Minibinder variants against a DUF1878 family protein

The starting design is a 71-residue minibinder that rests its second and fourth helices against a largely helical DUF1878 family protein from Spirochaetaceae. All structures and binding effects here are computed rather than measured, and may be mistaken.

Target: MTDKKRLFIKILKVELEETREDTLLLIEIYKSRYTNREIRQYVQLENEALLEREMHCLDKMVPELEKFPIDEYEDKDSFIQGLSVFLKSFVEENQFPKAVFLLAERKIQKVVKYIY

Starting design: SKELAKKALKQLKENGPKAFADFLADLFEEGFDEDDLEDIEDMDLDEFDLSDDEKEFLKEYLENIKRRFAN

Predicted complex (target, then binder):
């Protein structure tokens, strides 16, 4: 029970770190596509700006998971809902991009399928 | 729906890429999904007075979202 919740958080951290790495790769892809004249500068710069804000959020979100009070939840459904609310509040309170919460929610559901 | 897709495109035109991204995220939270992105892709972009920059941003951003949300 508590061991599964700790494992869940550990796996979710890995998933979010992978999401951060994918975001960085996408930023580099936009730079390359501009250099190769495949996209206009506006497209590169606006997408990079959005992705950089997302990456910054992910950088803060991973350590923030250490603060999530896993022991306050007795059953799976309350744990998952509580975690989702926790991350949504984190994104909203810090004015981070809403898209990051959607990505995190998808990762939560992915980890649910792995563990439960 | 097509109505929500029109609202999203108006956000891009009137308020720029950041507002568009936030509005689209709100739509996904309300149940909009990757298949609903076709409604935006099927719109006649000339009806919204989008610049070439904005049209190209839109196409790239939607492709980005499809890839990121498919995982």
């Amino acid at each position: 029970m508590t061991d599964k919740k700790r494992l869940f958080i550990k796996i979710l951290k890995v998933e979010l770190e992978e999401t951060r790495e994918d975001t960085l790769l996408l930023i580099e892809i936009y730079k390359s596509r501009y250099t190769n004249r495949e996209i206009r500068q506006y497209v590169q710069l606006e997408n990079e700006a959005l992705l950089e804000r997302e990456m910054h959020c992910l950088d803060k979100m991973v350590p923030e998971l250490e603060k999530f009070p896993i022991d306050e939840y007795e059953d799976k459904d309350s744990f998952i809902q509580g975690l989702s609310v926790f991350l949504k509040s984190f994104v909203e309170e810090n004015q981070f991009p809403k898209a990051v919460f959607l990505l995190a929610e998808r990762k939560i559901q992915k980890v649910v399928k792995y563990i439960y | 729906s097509k109505e929500l897709a029109k609202k999203a495109l108006k956000q891009l035109k009137e308020n720029g890429p950041k507002a568009f991204a936030d509005f689209l995220a709100d739509l996904f939270e309300e149940g909009f999904d990757e298949d609903d992105l076709e409604d935006i892709e099927d719109m006649d972009l000339d009806e919204f007075d989008l610049s070439d920059d904005e049209k190209e941003f839109l196409k790239e951003y939607l492709e980005n979202i499809k890839r990121r949300f498919a995982n």

Residues belong to the binder unless marked as the target's. Ala21, Phe57 and Tyr61 gather around target Leu50, while Phe28 and Phe69 meet target Leu102. Asp26, Glu29, Glu34, Asp53 and Glu60 form salt bridges with target Lys98, Lys88, Arg106, Arg40 and Arg33, respectively, and Arg68 pairs with target Glu54. Each variant is made from, and compared with, the best design so far, called the template.

1. According to the structural model, F28Y with D53S leaves binding about the same, so the template stays. In helix 2, Tyr28 only grazes target Leu102, which Phe28 lay against. In helix 4, Ser53 keeps contact with target Tyr42 but gives up the salt bridge to target Arg40, suggesting that this charge pair is dispensable.

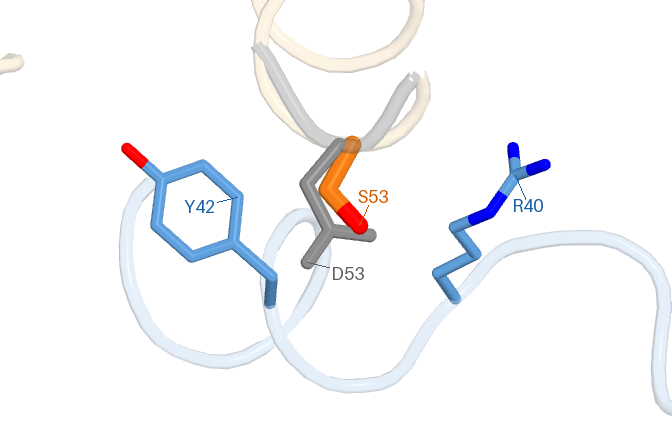
D53S beside target Arg40 and Tyr42, with the old side chain gray, the new one orange and target residues blue. Here and below, any dashes link polar atoms that lie close in one sampled model; the text counts only contacts that most of the models share.

2. The A70F variant is predicted to bind more strongly and becomes the template. Ala70, in the C-terminal loop, has no steady target contact, and Phe70 merely brushes target Arg106. The benefit may be indirect: Glu29 gains a salt bridge to target Lys98 and Phe69 reaches target Ala99, although Glu34 loses its bridge to target Arg106.

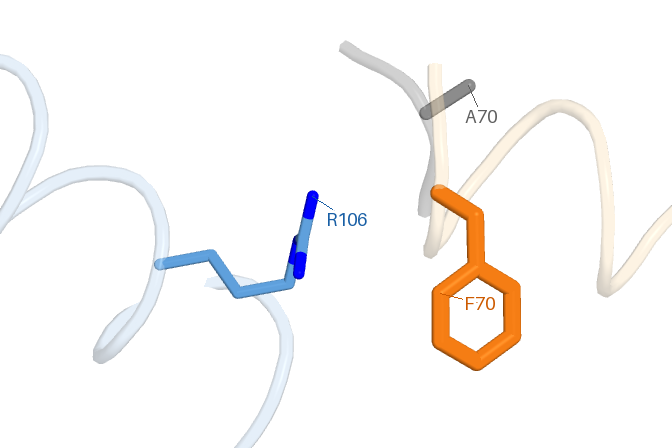
A70F near target Arg106.

3. Introduce D53N and the prediction is no real shift in binding; the template stays. The neutral amide hydrogen-bonds to target Arg40 and still touches target Tyr42. Asp52 and Glu56 pick up salt bridges to that arginine, which may make up for the missing charge.

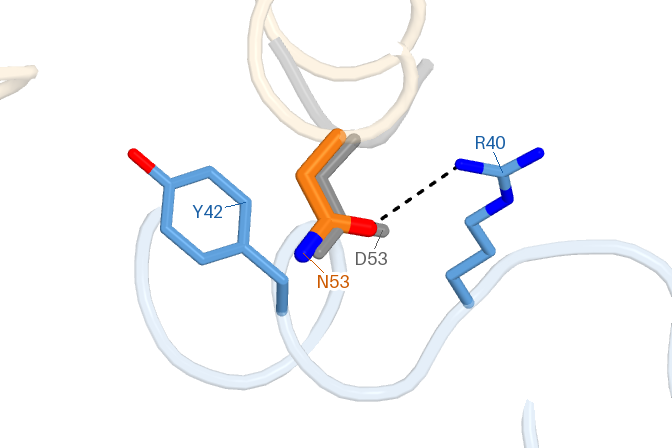
D53N with target Arg40 and Tyr42.

4. The binder with K18A, A25S, F69L and N71S is a stronger predicted hit, and all four carry forward. In helix 2, Ala18 removes a positive charge close to target Arg53, and Ser25 adds a hydrogen bond to the backbone of target Ala99. Nearby, Asp22 gains one to the backbone of target Lys98. Leu69, at the end of helix 4, keeps the hydrophobic contact with target Leu102 and Leu103, while the Ser71 backbone bonds to target Arg106. Less repulsion and added hydrogen bonding are plausible causes, but no single mutation can be credited.

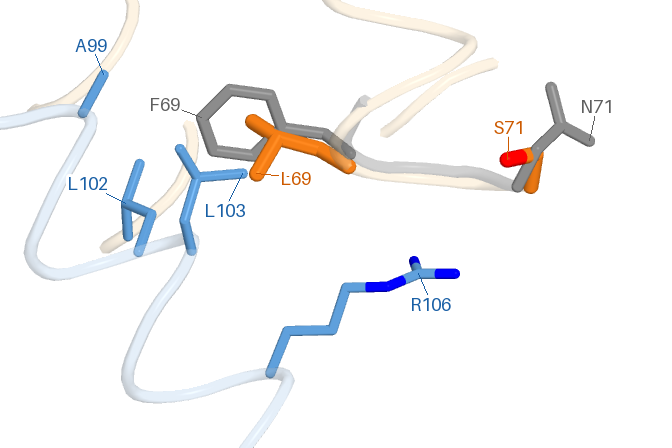
F69L and N71S with target Ala99, Leu102, Leu103 and Arg106.

5. E56R with E60I is expected to weaken the complex greatly, and neither is kept. These helix 4 glutamates pair with target Arg40 and Arg33. Both salt bridges go, leaving Arg56 against target Val43 and Ile60 against target Tyr30, and the hydrogen bonds from Asp22 and Ser25 vanish too. Making this face so much less acidic probably suits the target's arginines poorly.

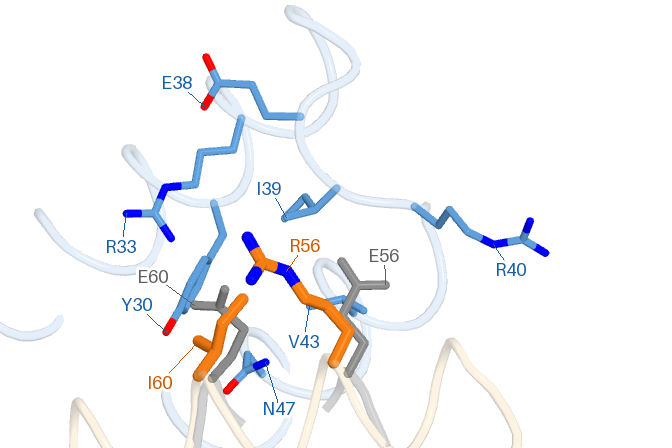
E56R and E60I with target Tyr30, Arg33, Arg40 and Val43.

6. D52K, when placed in the template, leaves predicted binding about where it was and is set aside. A salt bridge from helix 4 to target Arg40 gives way to contact between like charges. Asp53 and Glu56 remain nearby, perhaps cushioning the reversal.

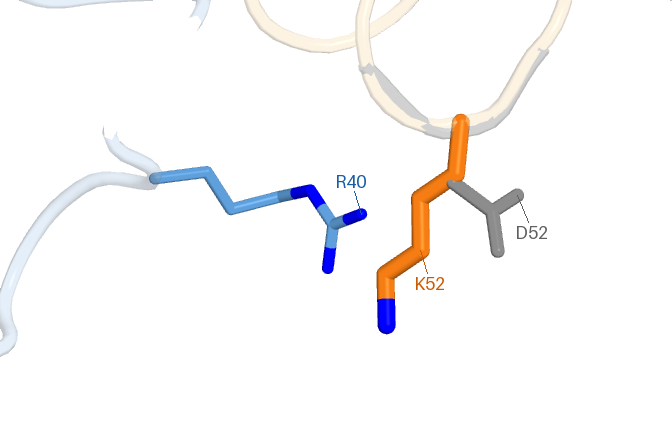
D52K beside target Arg40.

7. According to the model, D53V has little effect on binding, and the template stands. Valine trades the salt bridge for nonpolar contact with target Arg40 and still meets target Tyr42. Position 53 does not appear to need a polar side chain.

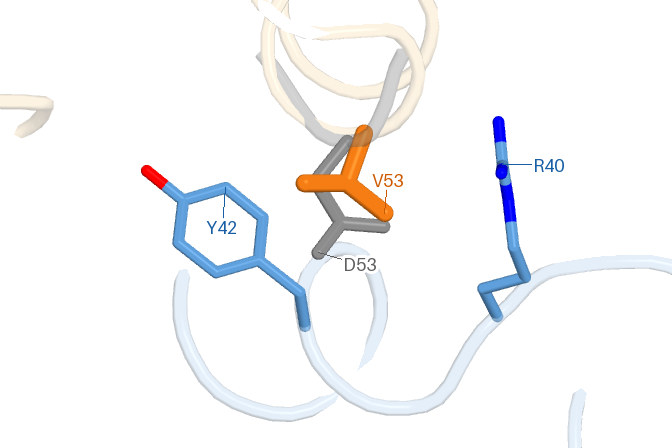
D53V with target Arg40 and Tyr42.

8. In the model, the L69W and S71N variant seems to bind far less strongly, so it is dropped. Trp69 retains the leucine's contacts and adds target Ala99, while Asn71 loses the backbone bond to target Arg106. Asp22 and Ser25 also lose their hydrogen bonds to target Lys98 and Ala99. The bulky indole may crowd helix 2, though its effect cannot be separated from that of Asn71.

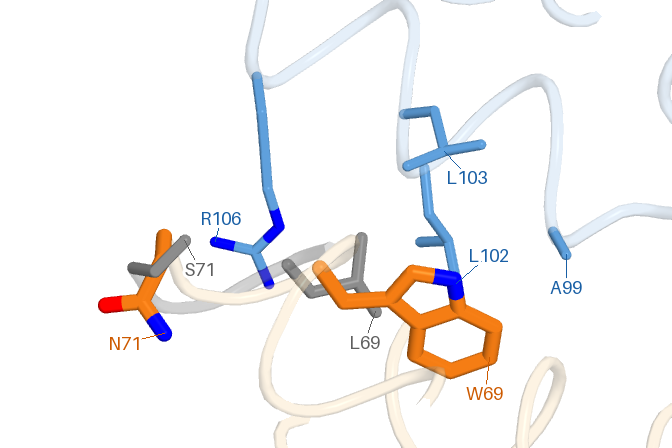
L69W and S71N with target Ala99, Leu102, Leu103 and Arg106.

9. Introduce F57V with F70L and computed binding hardly moves; the template stays. Val57, in helix 4, no longer reaches target Leu50 but touches target Tyr42, Val43 and Glu46, and its backbone bonds to target Asn47. Leu70 has no steady target contact. In this pairing, neither aromatic ring looks essential.

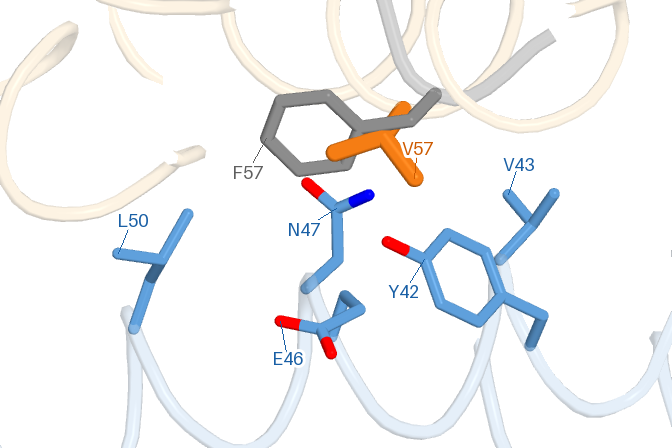
F57V with target Tyr42, Val43, Glu46, Asn47 and Leu50.

10. The binder with F57R and N64P is a far weaker predicted hit and is discarded. In the template, Phe57 lies across target Tyr42 and Leu50, and Asn64 hydrogen-bonds to target Tyr30. The variant cannot be placed reliably on the target, so its contacts are unknown. A charge in a hydrophobic contact or a proline disrupting helix 4 could each be responsible.

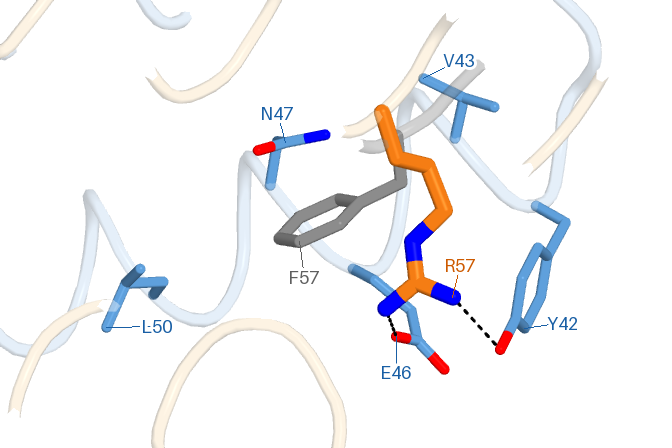
F57R with target Tyr42, Glu46, Asn47 and Leu50.

11. E29A is expected to weaken the complex, so Glu29 stays. From helix 2, the glutamate forms a salt bridge with target Lys88 and leans on target Phe101, whereas alanine only skims target Leu102. Asp22 also lets go of target Lys98. As a lone mutation, this points to the value of a long acidic side chain here.

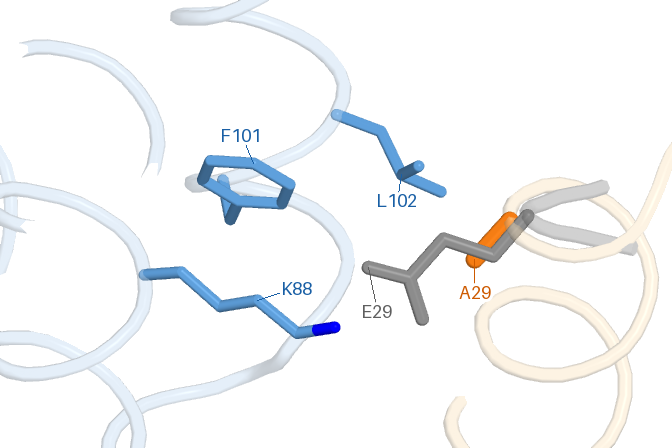
E29A with target Lys88, Phe101 and Leu102.

12. D22T and E56I, when placed in the template, shift predicted binding unfavorably and are not kept. Thr22 loses the aspartate's hold on target Lys98, and Ser25 loses its bond to target Ala99. Ile56 touches target Val43 but no longer pairs with target Arg40. Either lost acid could account for the decline.

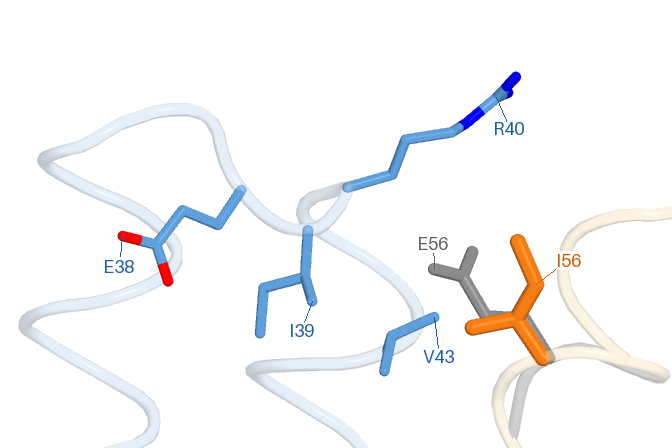
E56I with target Ile39, Arg40 and Val43.

13. According to the model, D52F with E60F leaves binding essentially unaffected, and the template is retained. Both salt bridges give way to ring contacts: Phe52 rests on target Arg40, and Phe60 on target Arg33, Ile39 and Val43. Aromatic rings can lie favorably along arginine, which may offset the lost charges.

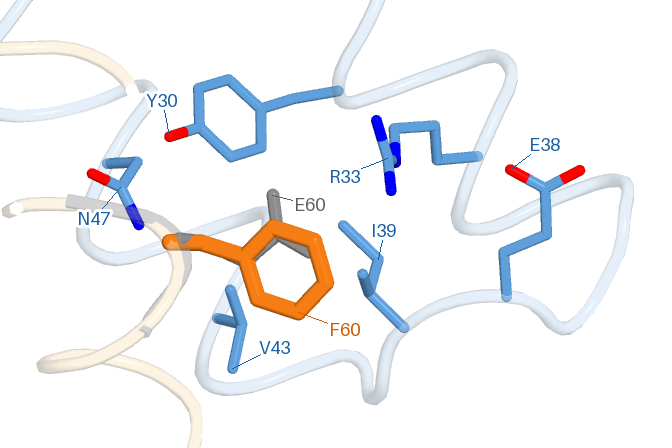
E60F with target Arg33, Ile39 and Val43.

14. The F28I and N64Q variant is predicted to bind more strongly and becomes the template. Ile28 preserves the contact with target Leu102. Gln64, one methylene longer than asparagine, keeps target Leu26 and Tyr30 as partners and adds a hydrogen bond to target Asn47. That extra reach is a plausible explanation, although Ile28 may contribute.

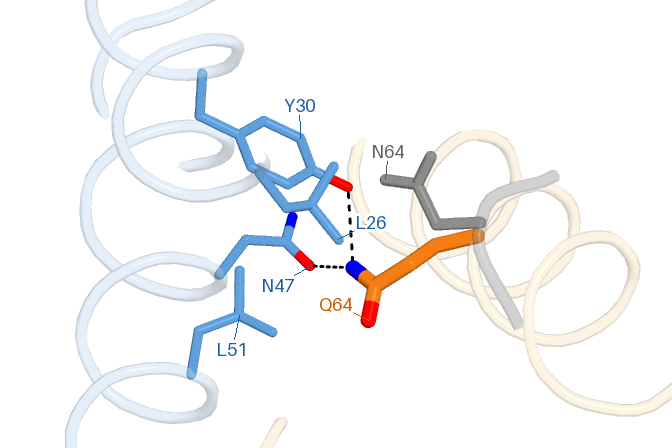
N64Q with target Leu26, Tyr30 and Asn47.

15. Introduce E56D with F57Y and the model shows no real shift in binding; the template stays. The shorter Asp56 forms a salt bridge with target Arg40 but loses that residue's backbone and target Val43. Tyr57 keeps target Tyr42, Glu46 and Asn47 while losing target Leu50. Glu60 gains a hydrogen bond to target Tyr30, so gains and losses may balance.

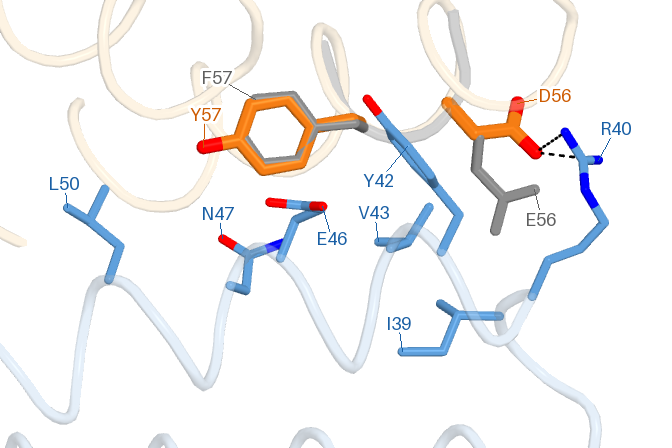
E56D and F57Y with target Arg40, Tyr42, Val43 and Leu50.

16. The binder with I28L and R68Q is a weaker predicted hit and is dropped. Leu28 meets target Leu102 as isoleucine does. Gln68, in helix 4, still touches target Leu103 but loses the salt bridge to target Glu54, and Gln64 loses its bond to target Asn47. These polar losses seem the likelier cause, though neither mutation is tested alone.

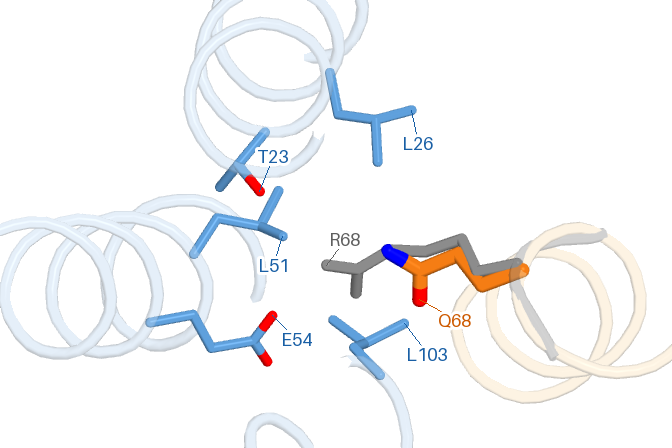
R68Q with target Leu51, Glu54 and Leu103.

17. D53L is expected to leave the complex about as stable, so the template stands. Leucine lies against target Arg40 and Tyr42 without the salt bridge. As with serine, asparagine and valine, contact with the tyrosine survives and the charge seems to matter little.

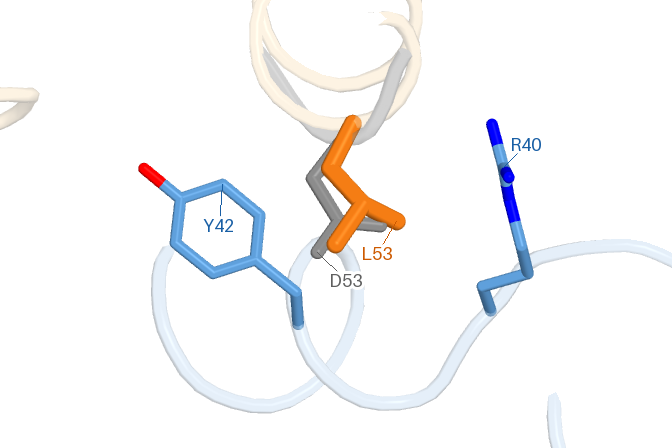
D53L with target Arg40 and Tyr42.

18. E56D and S71T, when placed in the template, leave predicted binding much where it was and are not adopted. Asp56 again exchanges the glutamate's contacts for a salt bridge to target Arg40. Thr71 makes a backbone hydrogen bond to target Arg106, which Ser71 only brushes in this template. Both conservative substitutions appear to be tolerated.

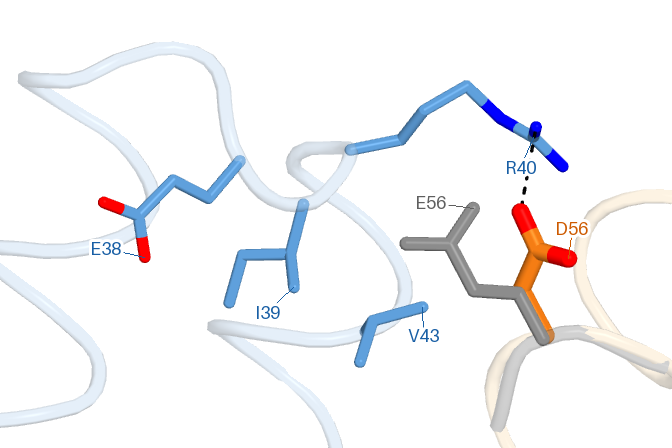
E56D with target Ile39, Arg40 and Val43.

19. According to the model, D26K with R68Y greatly decreases binding, and neither is kept. In helix 2, Lys26 replaces a salt bridge to target Lys98 with a like charge that scarcely makes contact, and the Asp22 and Ser25 hydrogen bonds disappear. Tyr68 touches target Leu26 and Leu103 but loses the salt bridge to target Glu54. Both broken charge pairs may contribute.

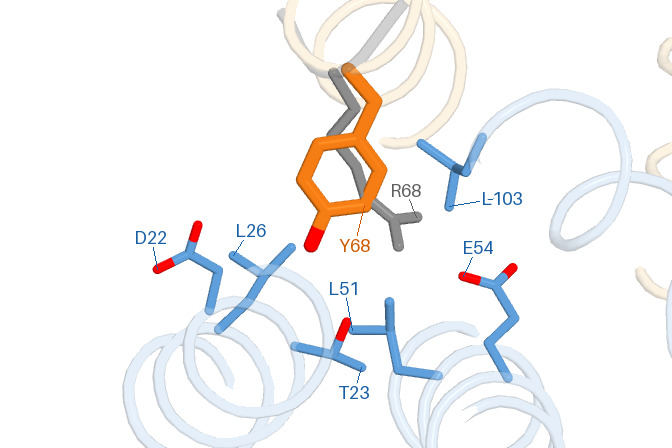
R68Y with target Leu26, Glu54 and Leu103.

The best design is variant 14, which carries K18A, A25S, F28I, N64Q, F69L, A70F and N71S. It is predicted to bind far better than the start, with a confidently modelled interface.

Final design: SKELAKKALKQLKENGPAAFADFLSDLIEEGFDEDDLEDIEDMDLDEFDLSDDEKEFLKEYLEQIKRRLFS

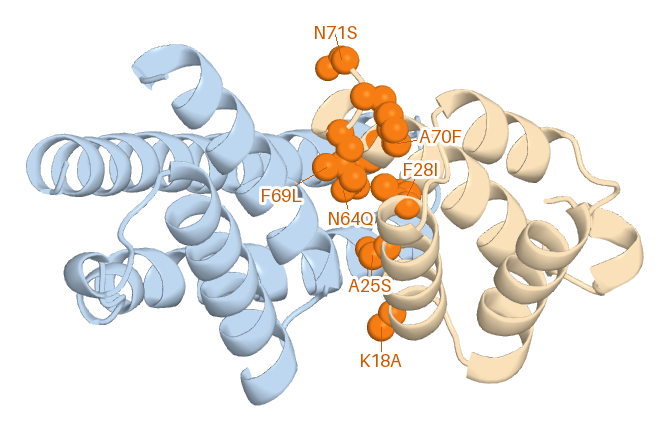
The final complex, with the target pale blue, the binder pale orange and side chains that differ from the start as orange spheres.

Against this target, the predictions favor an acidic helix 2: Asp22 and Asp26 at target Lys98, and Glu29 at target Lys88, with Ser25 bonding to the backbone of target Ala99. Most weakened variants lose the Asp22 contact. Along helix 4, the predictions favor an acid at 56 near target Arg40, a hydrophobic or aromatic residue at 57, glutamine at 64 for target Tyr30 and Asn47, and arginine at 68 for target Glu54. Medium-sized hydrophobic residues at 28 and 69 cover target Leu102 and Leu103, while Ala21 and Tyr61, never varied, flank target Leu50. Phenylalanine is preferred to alanine at 70. Positions 52 and 53 are permissive, and 60 accepts glutamate or phenylalanine.

The predictions argue against removing the acid at 29. On the less certain evidence of combined mutations, they also disfavor positive charge at 18, 26, 56 or 57, proline within helix 4, loss of Arg68, and tryptophan at 69.